The nanobody covered a patch of β-strands and neighboring loops on its target, a pyridoxamine 5'-phosphate oxidase N-terminal domain-containing protein. The strands presented valine, isoleucine and proline side chains among more polar ones, and the loops carried a mixture of charged and uncharged groups.

Target sequence: MLEGKNFVYLATVNPDGTPQVTPTWVDTDGKFVLVNTAIGRVKHRNVKKNPNVALAITDQNNPYNLVVIRGKVVDQLTGRVADEHIDKMAKKYRGLDKYPNRSPGEQRVILKIEPTRVISR

Starting nanobody: EVQLVESGGGLVQPGRSLTLSCAASGFTSKTLLSGWYRQAPGKQRELVAAILLRREFYADSVKGRFTISRDNAKNSIYLQMNSLRPEDTALYYCARILGGGGGVRFVWGQGTQVTVSS

The predicted pose of the binder on its target:
Amino acid sequence: MLEGKNFVYLATVNPDGTPQVTPTWVDTDGKFVLVNTAIGRVKHRNVKKNPNVALAITDQNNPYNLVVIRGKVVDQLTGRVADEHIDKMAKKYRGLDKYPNRSPGEQRVILKIEPTRVISR
Amino acid sequence: EVQLVESGGGLVQPGRSLTLSCAASGFTSKTLLSGWYRQAPGKQRELVAAILLRREFYADSVKGRFTISRDNAKNSIYLQMNSLRPEDTALYYCARILGGGGGVRFVWGQGTQVTVSS
């Protein structure tokens, strides 16, 4: 059961050209769409090879209200800024002061996505 | 909490122009997308124009004729509609997609009617 929050789904392209789709949180800095993930995950490896992505966003009140954003990953940020960002996202989405699902040695990364196309009905 | 109010609709002749306005009140969240949708009787709703962050996007059917703009000081977006055609007849809604925290939320206006007829 969803705890009253919309899911955002990020599509990336695998090395063999097949799609990968995973849930994610979304943010913006006013210029780019921001997605926080970890170095070495499939979606991170995928965007290093092929920066083309899509985001599917549904309305919390009506799932037939959908926006698809096609875009490209144009930058990645790591280090303290990425760690602080995922903690801020955990606070906003879950009410937690710190992101709870870190593994030992995990490095966070912010993907900066430039939108190139919007599809919606 | 956030409310969107459209204005500027009406009856116009083909080839003429019309400007729609959409004012927002009560806004506190980051805006991911501001847009204009339209729905003609018996048709599915379609996105006409959008501002996503700093970029403008248009449906192919209106590209070159319609222009979306934003005035942040007035919390408003506008749709300038030039060279209007009968097929542009529809109920026009503004919408915002709010994000950045606590989830993504869609907000819709009530709509303003545009009728293009001889």
């Amino acid at each position: 059961m969803l705890e009253g929050k919309n899911f955002v789904y990020l599509a990336t392209v695998n090395p063999d050209g097949t799609p990968q789709v995973t849930p994610t949180w979304v943010d913006t800095d006013g210029k780019f769409v921001l997605v926080n993930t970890a170095i070495g995950r499939v979606k991170h490896r995928n965007v290093k090879k092929n920066p083309n992505v899509a985001l599917a966003i549904t309305d919390q009140n009506n799932p037939y209200n959908l926006v698809v954003i096609r875009g490209k990953v144009v930058d990645q940020l790591t280090g303290r800024v990425a760690d602080e960002h995922i903690d801020k996202m955990a606070k906003k989405y879950r009410g937690l002061d710190k992101y709870p699902n870190r593994s030992p040695g995990e490095q966070r990364v912010i993907l900066k996505i430039e939108p190139t196309r919007v599809i919606s009905r | 909490e956030v409310q969107l109010v459209e204005s500027g609709g009406g009856l116009v002749q083909p080839g003429r122009s019309l400007t729609l306005s959409c004012a927002a009140s009560g806004f506190t969240s980051k805006t991911l997308l501001s847009g204009w949708y339209r729905q003609a009787p018996g048709k599915q709703r379609e996105l006409v124009a959008a501002i996503l962050l700093r970029r403008e996007f248009y449906a192919d059917s209106v590209k070159g004729r319609f222009t979306i703009s934003r005035d942040n000081a007035k919390n408003s977006i506008y749709l300038q509609m030039n060279s209007l055609r009968p097929e542009d007849t529809a109920l026009y809604y503004c919408a915002r997609i709010l994000g950045g925290g606590g989830g993504v939320r869609f907000v819709w206006g009530q709509g303003t009617q545009v009728t293009v007829s001889s």

All structures and binding effects described here were predicted by computation, and none was measured at the bench. Residues are numbered sequentially along each chain, not by an antibody convention.

In the starting model, the nanobody's CDR1 lay against target D27 and T28, while CDR2 spanned target G30 to V33 and the strand from E114 to V118. CDR3 covered target I57 to Q60 and V67, and framework residues met target N65, S120 and R121. Each round made one mutation in the best nanobody so far, the incumbent, and was judged against it.

Round 1 introduced F106P in CDR3, and the predicted effect was strongly negative. The phenylalanine had rested against target T58, D59, N65 and V67, whereas proline reached only D59. Hydrogen bonds from nanobody Y37 and R45 to target S120 and R121, respectively, also disappeared. Proline was probably too short to cover this patch, and its rigid backbone may have added to the cost.

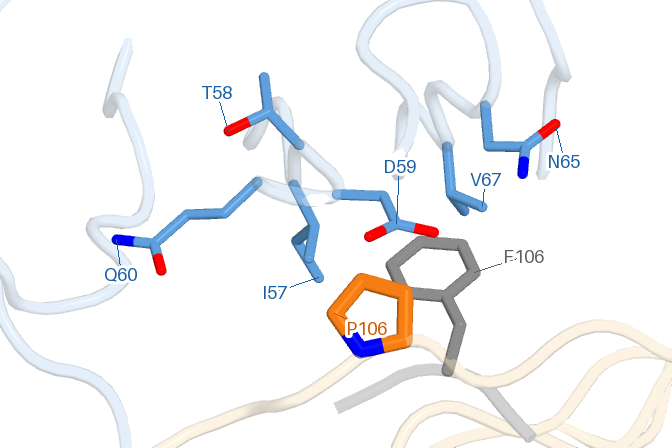
F106P, with the old side chain in gray, the new one in orange, and target I57 to Q60, N65 and V67 in blue. Throughout, dashed lines are the polar contacts of just the one model drawn; the text counts only contacts that most of the models share.

In round 2, the CDR2 mutation R55N was predicted to be tolerated. Asparagine replaced the salt bridge to target E114 with a hydrogen bond and kept the bond to the backbone of target P115, although it no longer packed against that residue. The charge pair seemed dispensable, but a tie did not displace the incumbent.

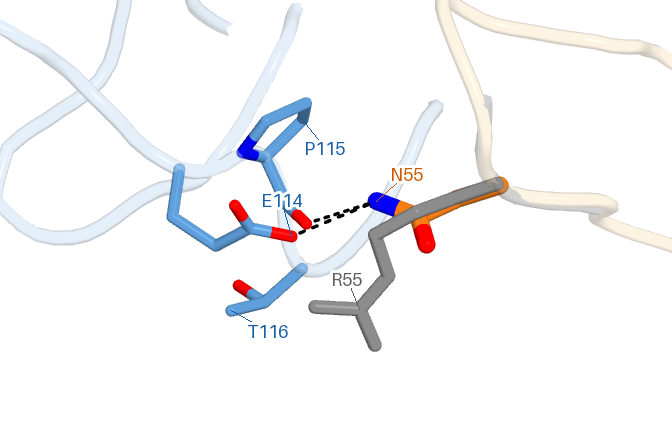
R55N beside target E114, P115 and T116.

R55W, in round 3, had a neutral predicted effect. Tryptophan gave up both the salt bridge and the backbone hydrogen bond, lying against target E114 and P115 instead. Polar interactions compete with water, so losing them can cost less than their appearance in a model suggests.

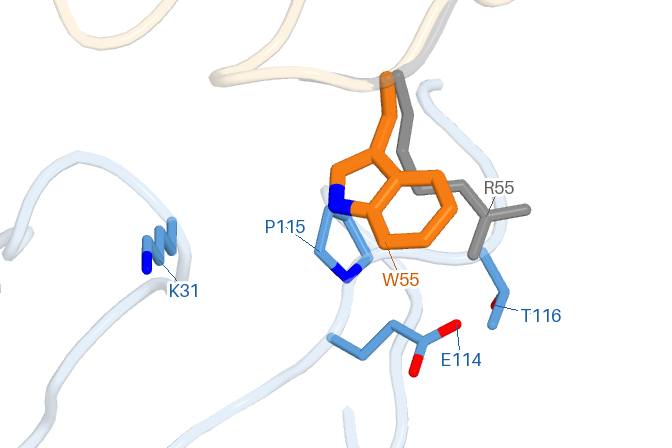
R55W with target K31 and E114 to T116.

Round 4 tested L52V in CDR2, which was predicted to be advantageous. Leucine had touched target I69, P115 and V118; valine retained P115 and V118, and elsewhere nanobody W108 gained a hydrogen bond to target D59. The smaller, β-branched side chain may have let the surfaces settle together more comfortably, although the local contacts alone did not explain the gain. The L52V variant became the incumbent.

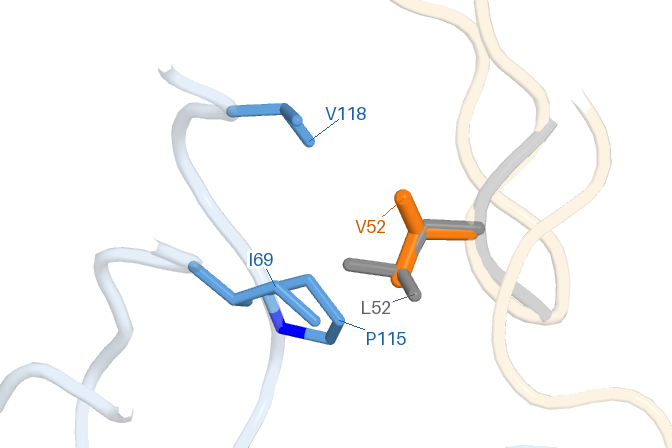
L52V among target I69, P115 and V118.

Round 5 placed G103R in CDR3, with essentially no predicted change. Glycine had only grazed target K5, N6 and Y93, and arginine made similarly glancing contact with target G4, K5, Q60 and Y93. Hydrogen bonds from the nanobody's F106 backbone to target Q60 and from its W108 to target D59 were lost without evident penalty, a reason not to credit the latter with the previous gain.

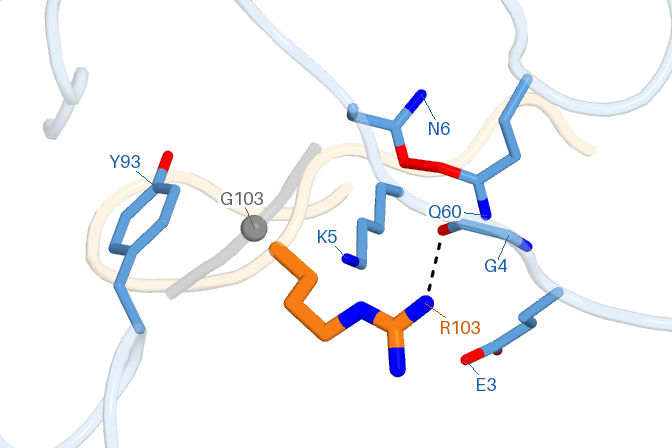
G103R near target E3 to N6, Q60 and Y93.

The predicted effect of R54Q in round 6 was neutral. This CDR2 arginine had leaned on target K31, placing like charges close together. Glutamine kept the contact without the charge, which suggested that any repulsion had been mild.

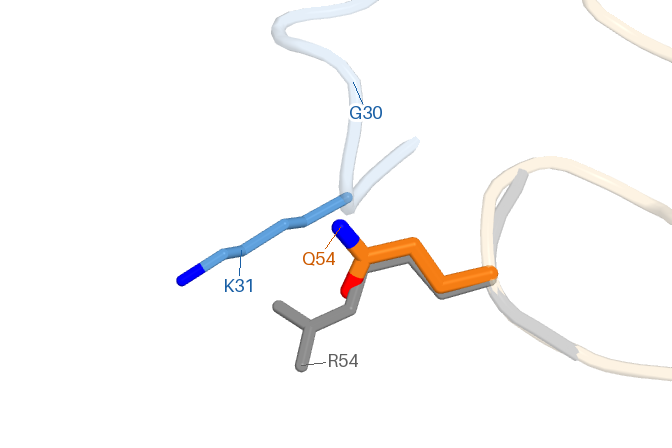
R54Q next to target G30 and K31.

In round 7, F57V was predicted to be severely damaging. The CDR2 phenylalanine had stretched along target P115, T116, R117 and V118, but valine touched only V118. Although nanobody R55 picked up target T116, framework Y37 and W108 lost their packing against target R121 and N65. The broad ring apparently supplied coverage of the strand that a short side chain could not.

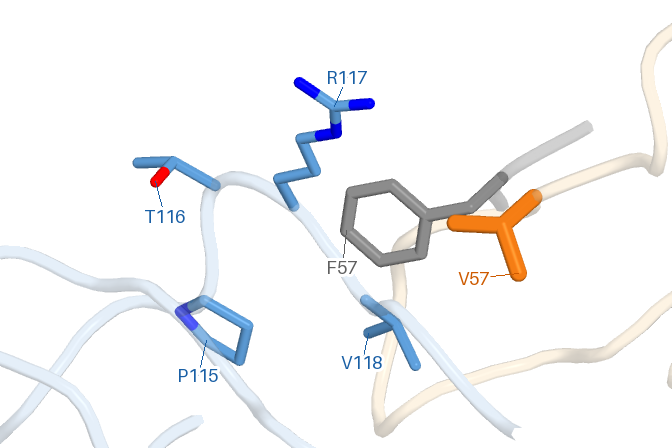
F57V along target P115 to V118.

R54E followed in round 8 and was predicted to be tolerated. Reversing the charge beside target K31 might have been expected to help, yet glutamate simply lay against the lysine, as arginine had, and formed no salt bridge. Opposite charges on flexible side chains do not necessarily pair.

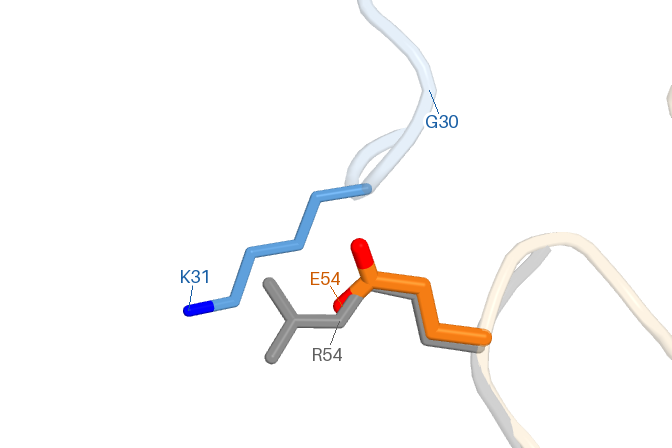
R54E next to target G30 and K31.

For F57L, in round 9, the predicted effect was strongly negative. Leucine retained target T116, R117 and V118 but not P115. Nanobody L33 and R55 gained packing against target V118 and P115, respectively, while nanobody Y37 lost it against target R121. So large a penalty for a conservative mutation suggested that the flat aromatic shape mattered beyond hydrophobicity alone.

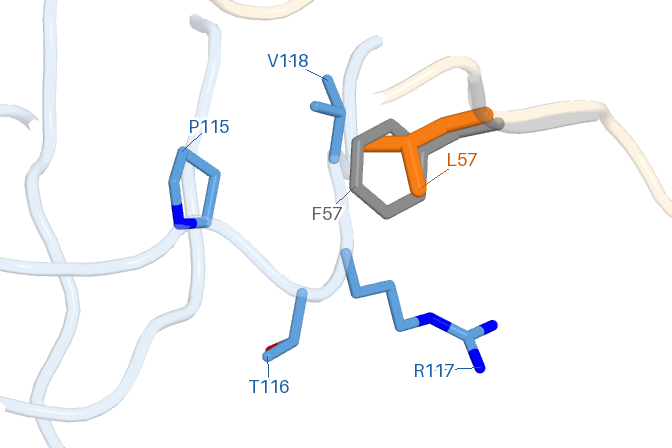
F57L along target P115 to V118.

Round 10 tried F57N, which was predicted to be damaging. Of the target strand that phenylalanine had covered, asparagine reached only V118, and nanobody R55 lost its salt bridge to target E114 while gaining contact with T116. Loss of the ring was again the likely cause. The contacts did not explain why asparagine suffered less than valine or leucine.

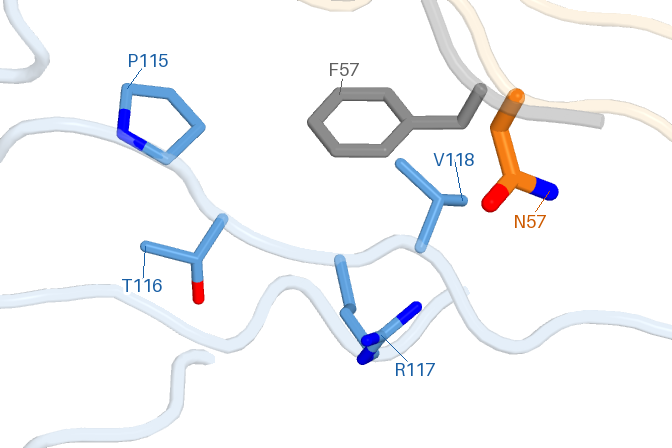
F57N along target P115 to V118.

F106V had a negative predicted effect in round 11. In the incumbent, phenylalanine packed against target I57, T58, D59 and V67, and its backbone formed a hydrogen bond to target Q60. Valine, like proline, kept only the D59 contact. Because valine lacks proline's backbone ring, the result pointed to insufficient reach as a problem common to both.

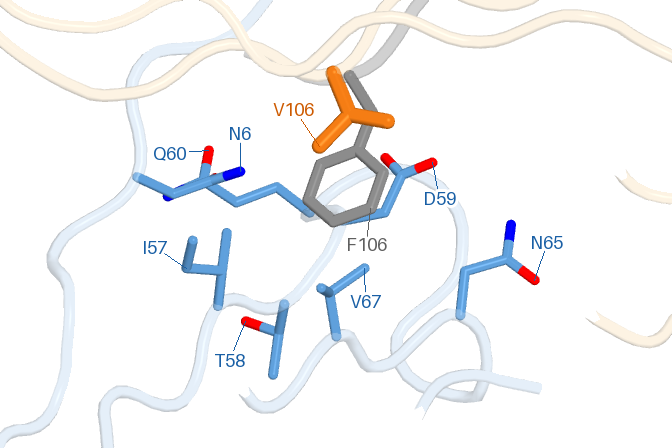
F106V with target N6, I57 to Q60, N65 and V67.

In round 12, G102V in CDR3 was predicted to be tolerated. The glycine backbone had formed a hydrogen bond with target Y93, whereas valine merely brushed target G4 and K92. Neither that bond nor glycine's flexibility appeared essential.

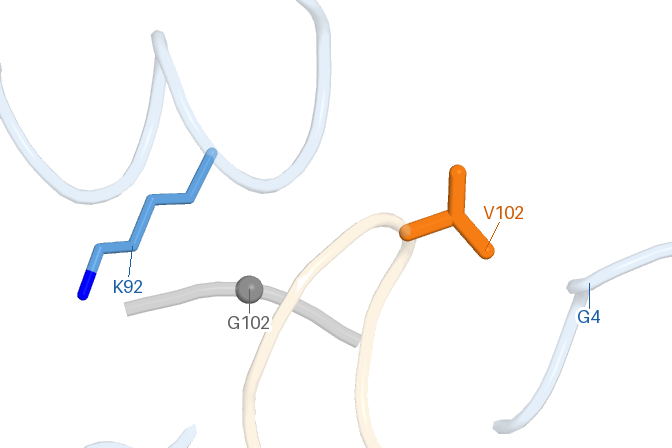
G102V near target G4 and K92, with the old nanobody superimposed on the new pose.

Round 13 brought R55Y and no appreciable predicted change. Like tryptophan, tyrosine exchanged arginine's polar interactions for packing against target E114 and P115. Nanobody L32 also shifted its contact from target T28 to I69. An aromatic ring thus seemed acceptable at position 55 without offering any advantage.

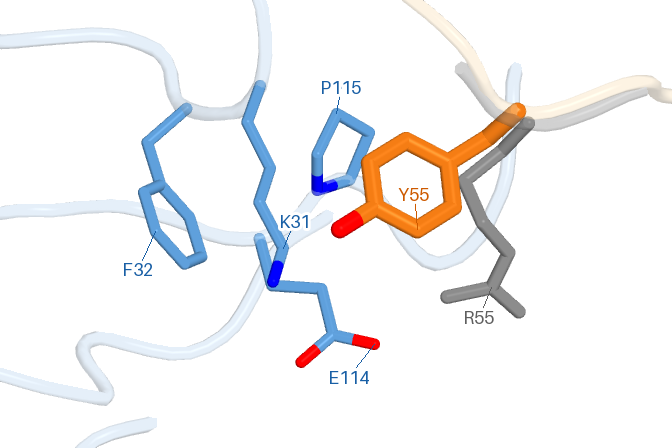
R55Y with target K31, F32, E114 and P115.

R54L, the mutation in round 14, was predicted to be neutral. Leucine removed the positive charge and still rested on target K31. Basic, acidic, polar and hydrophobic residues had now all made this contact with similar results, implying little chemical preference.

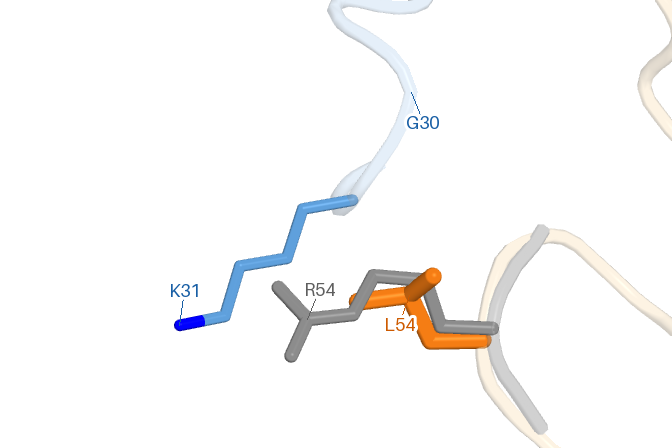
R54L next to target G30 and K31.

In round 15, R55E was predicted to be tolerated. Glutamate lost the salt bridge and the hydrogen bond to target P115, and it put a negative charge near target E114. Elsewhere, the backbones of nanobody G102 and target K92 became hydrogen bonded. That may have offered some compensation, but the simpler reading across the variants was that position 55 contributed little.

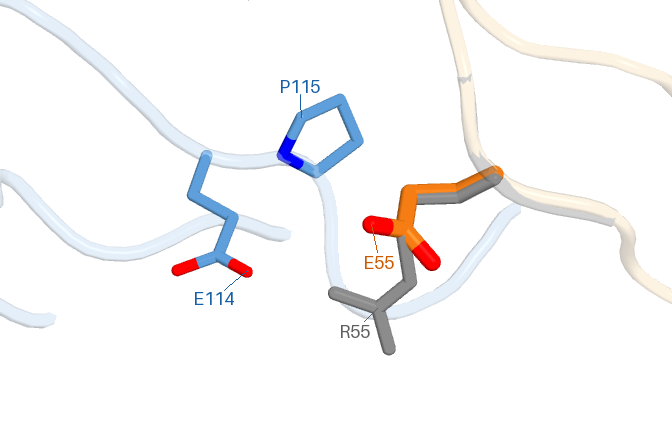
R55E beside target E114 and P115.

Round 16 tested G103M, whose predicted effect was neutral. Methionine packed against target K5, where glycine had only skimmed the surface. Contact between such flexible side chains was probably worth little, and the incumbent still carried L52V alone.

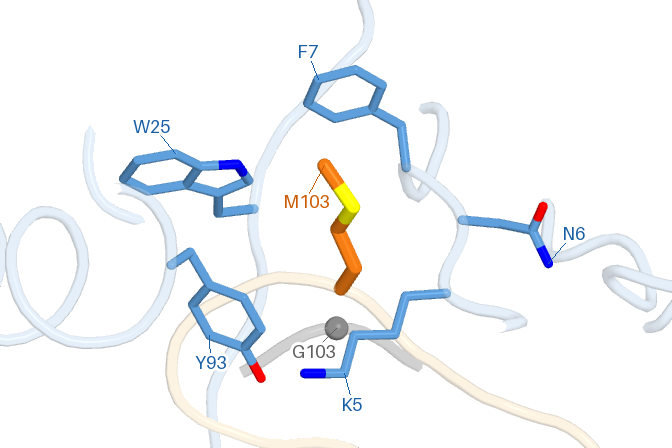
G103M near target K5 to F7, W25 and Y93.

With G99I in round 17, the predicted effect was positive. This CDR3 glycine had made no persistent contact with the target, but isoleucine lay against target V26, D27 and T28. Nanobody L32 moved from target T28 to I69, a shift that had brought no benefit with R55Y. The gain therefore probably came from the added packing, perhaps helped by a stiffer loop. G99I joined L52V in the incumbent.

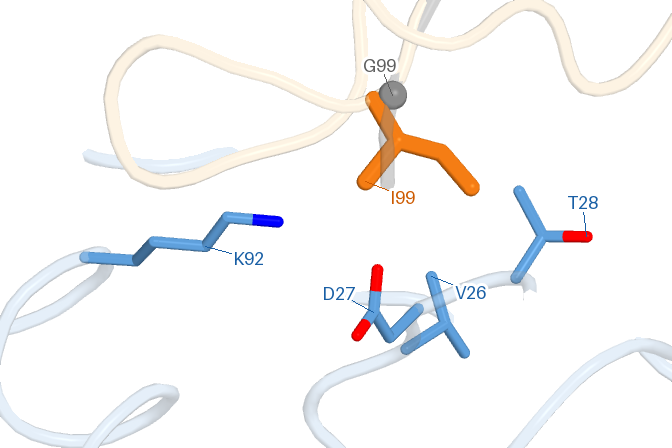
G99I with target V26, D27, T28 and K92.

Round 18 applied F106M, which was predicted to be tolerated. Methionine preserved the packing against target I57, T58, D59 and V67 and added N65, although the backbone hydrogen bond to target Q60 was lost. In contrast to proline and valine, a long nonpolar chain could apparently stand in for the ring. It brought no advantage, so the incumbent kept phenylalanine.

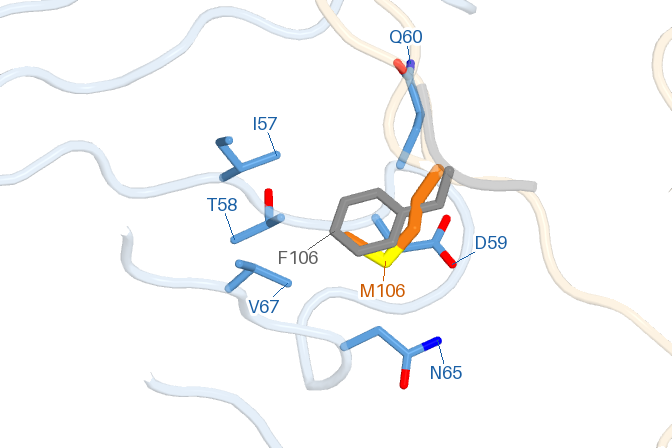
F106M among target I57 to Q60, N65 and V67.

The best design overall was L52V+G99I, and its predicted advantage over the starting nanobody was large.

Final sequence: EVQLVESGGGLVQPGRSLTLSCAASGFTSKTLLSGWYRQAPGKQRELVAAIVLRREFYADSVKGRFTISRDNAKNSIYLQMNSLRPEDTALYYCARILIGGGGVRFVWGQGTQVTVSS

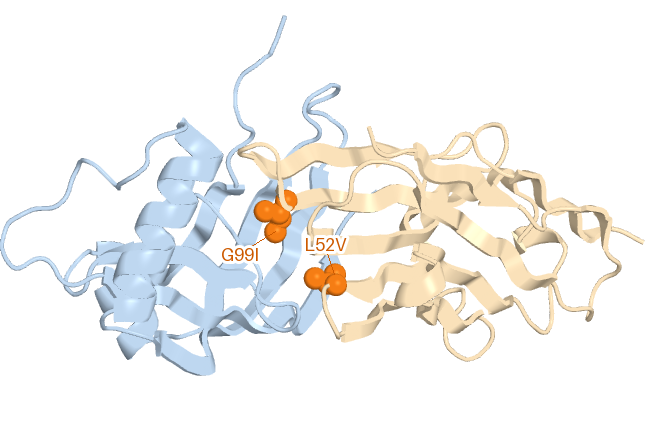
The final complex, with the target in pale blue, the nanobody in pale orange, and the side chains of L52V+G99I as orange spheres.

Taken together, the predictions favored nonpolar side chains matched in size and shape to each part of this target. Nanobody position 57 did best with phenylalanine along target P115 to V118, and position 106 with phenylalanine or methionine, long enough to span target I57 to D59 and V67. Valine was preferred to leucine at nanobody position 52, facing target I69, P115 and V118, and isoleucine to glycine at position 99, facing target V26 to T28. The confidently modelled final interface also included nanobody K30 paired with target D27, nanobody L53 against target G30 to V33, and hydrogen bonds from framework Y37 and R45 to the target's C-terminal residues, although no mutation tested their importance.

The changes to avoid, according to the predictions, were replacing the ring at nanobody position 57 with a smaller side chain and putting a short residue, especially proline, at position 106. Adjusting charge at nanobody positions 54 and 55, or adding bulk at 102 and 103, was tolerated but offered no expected gain in binding.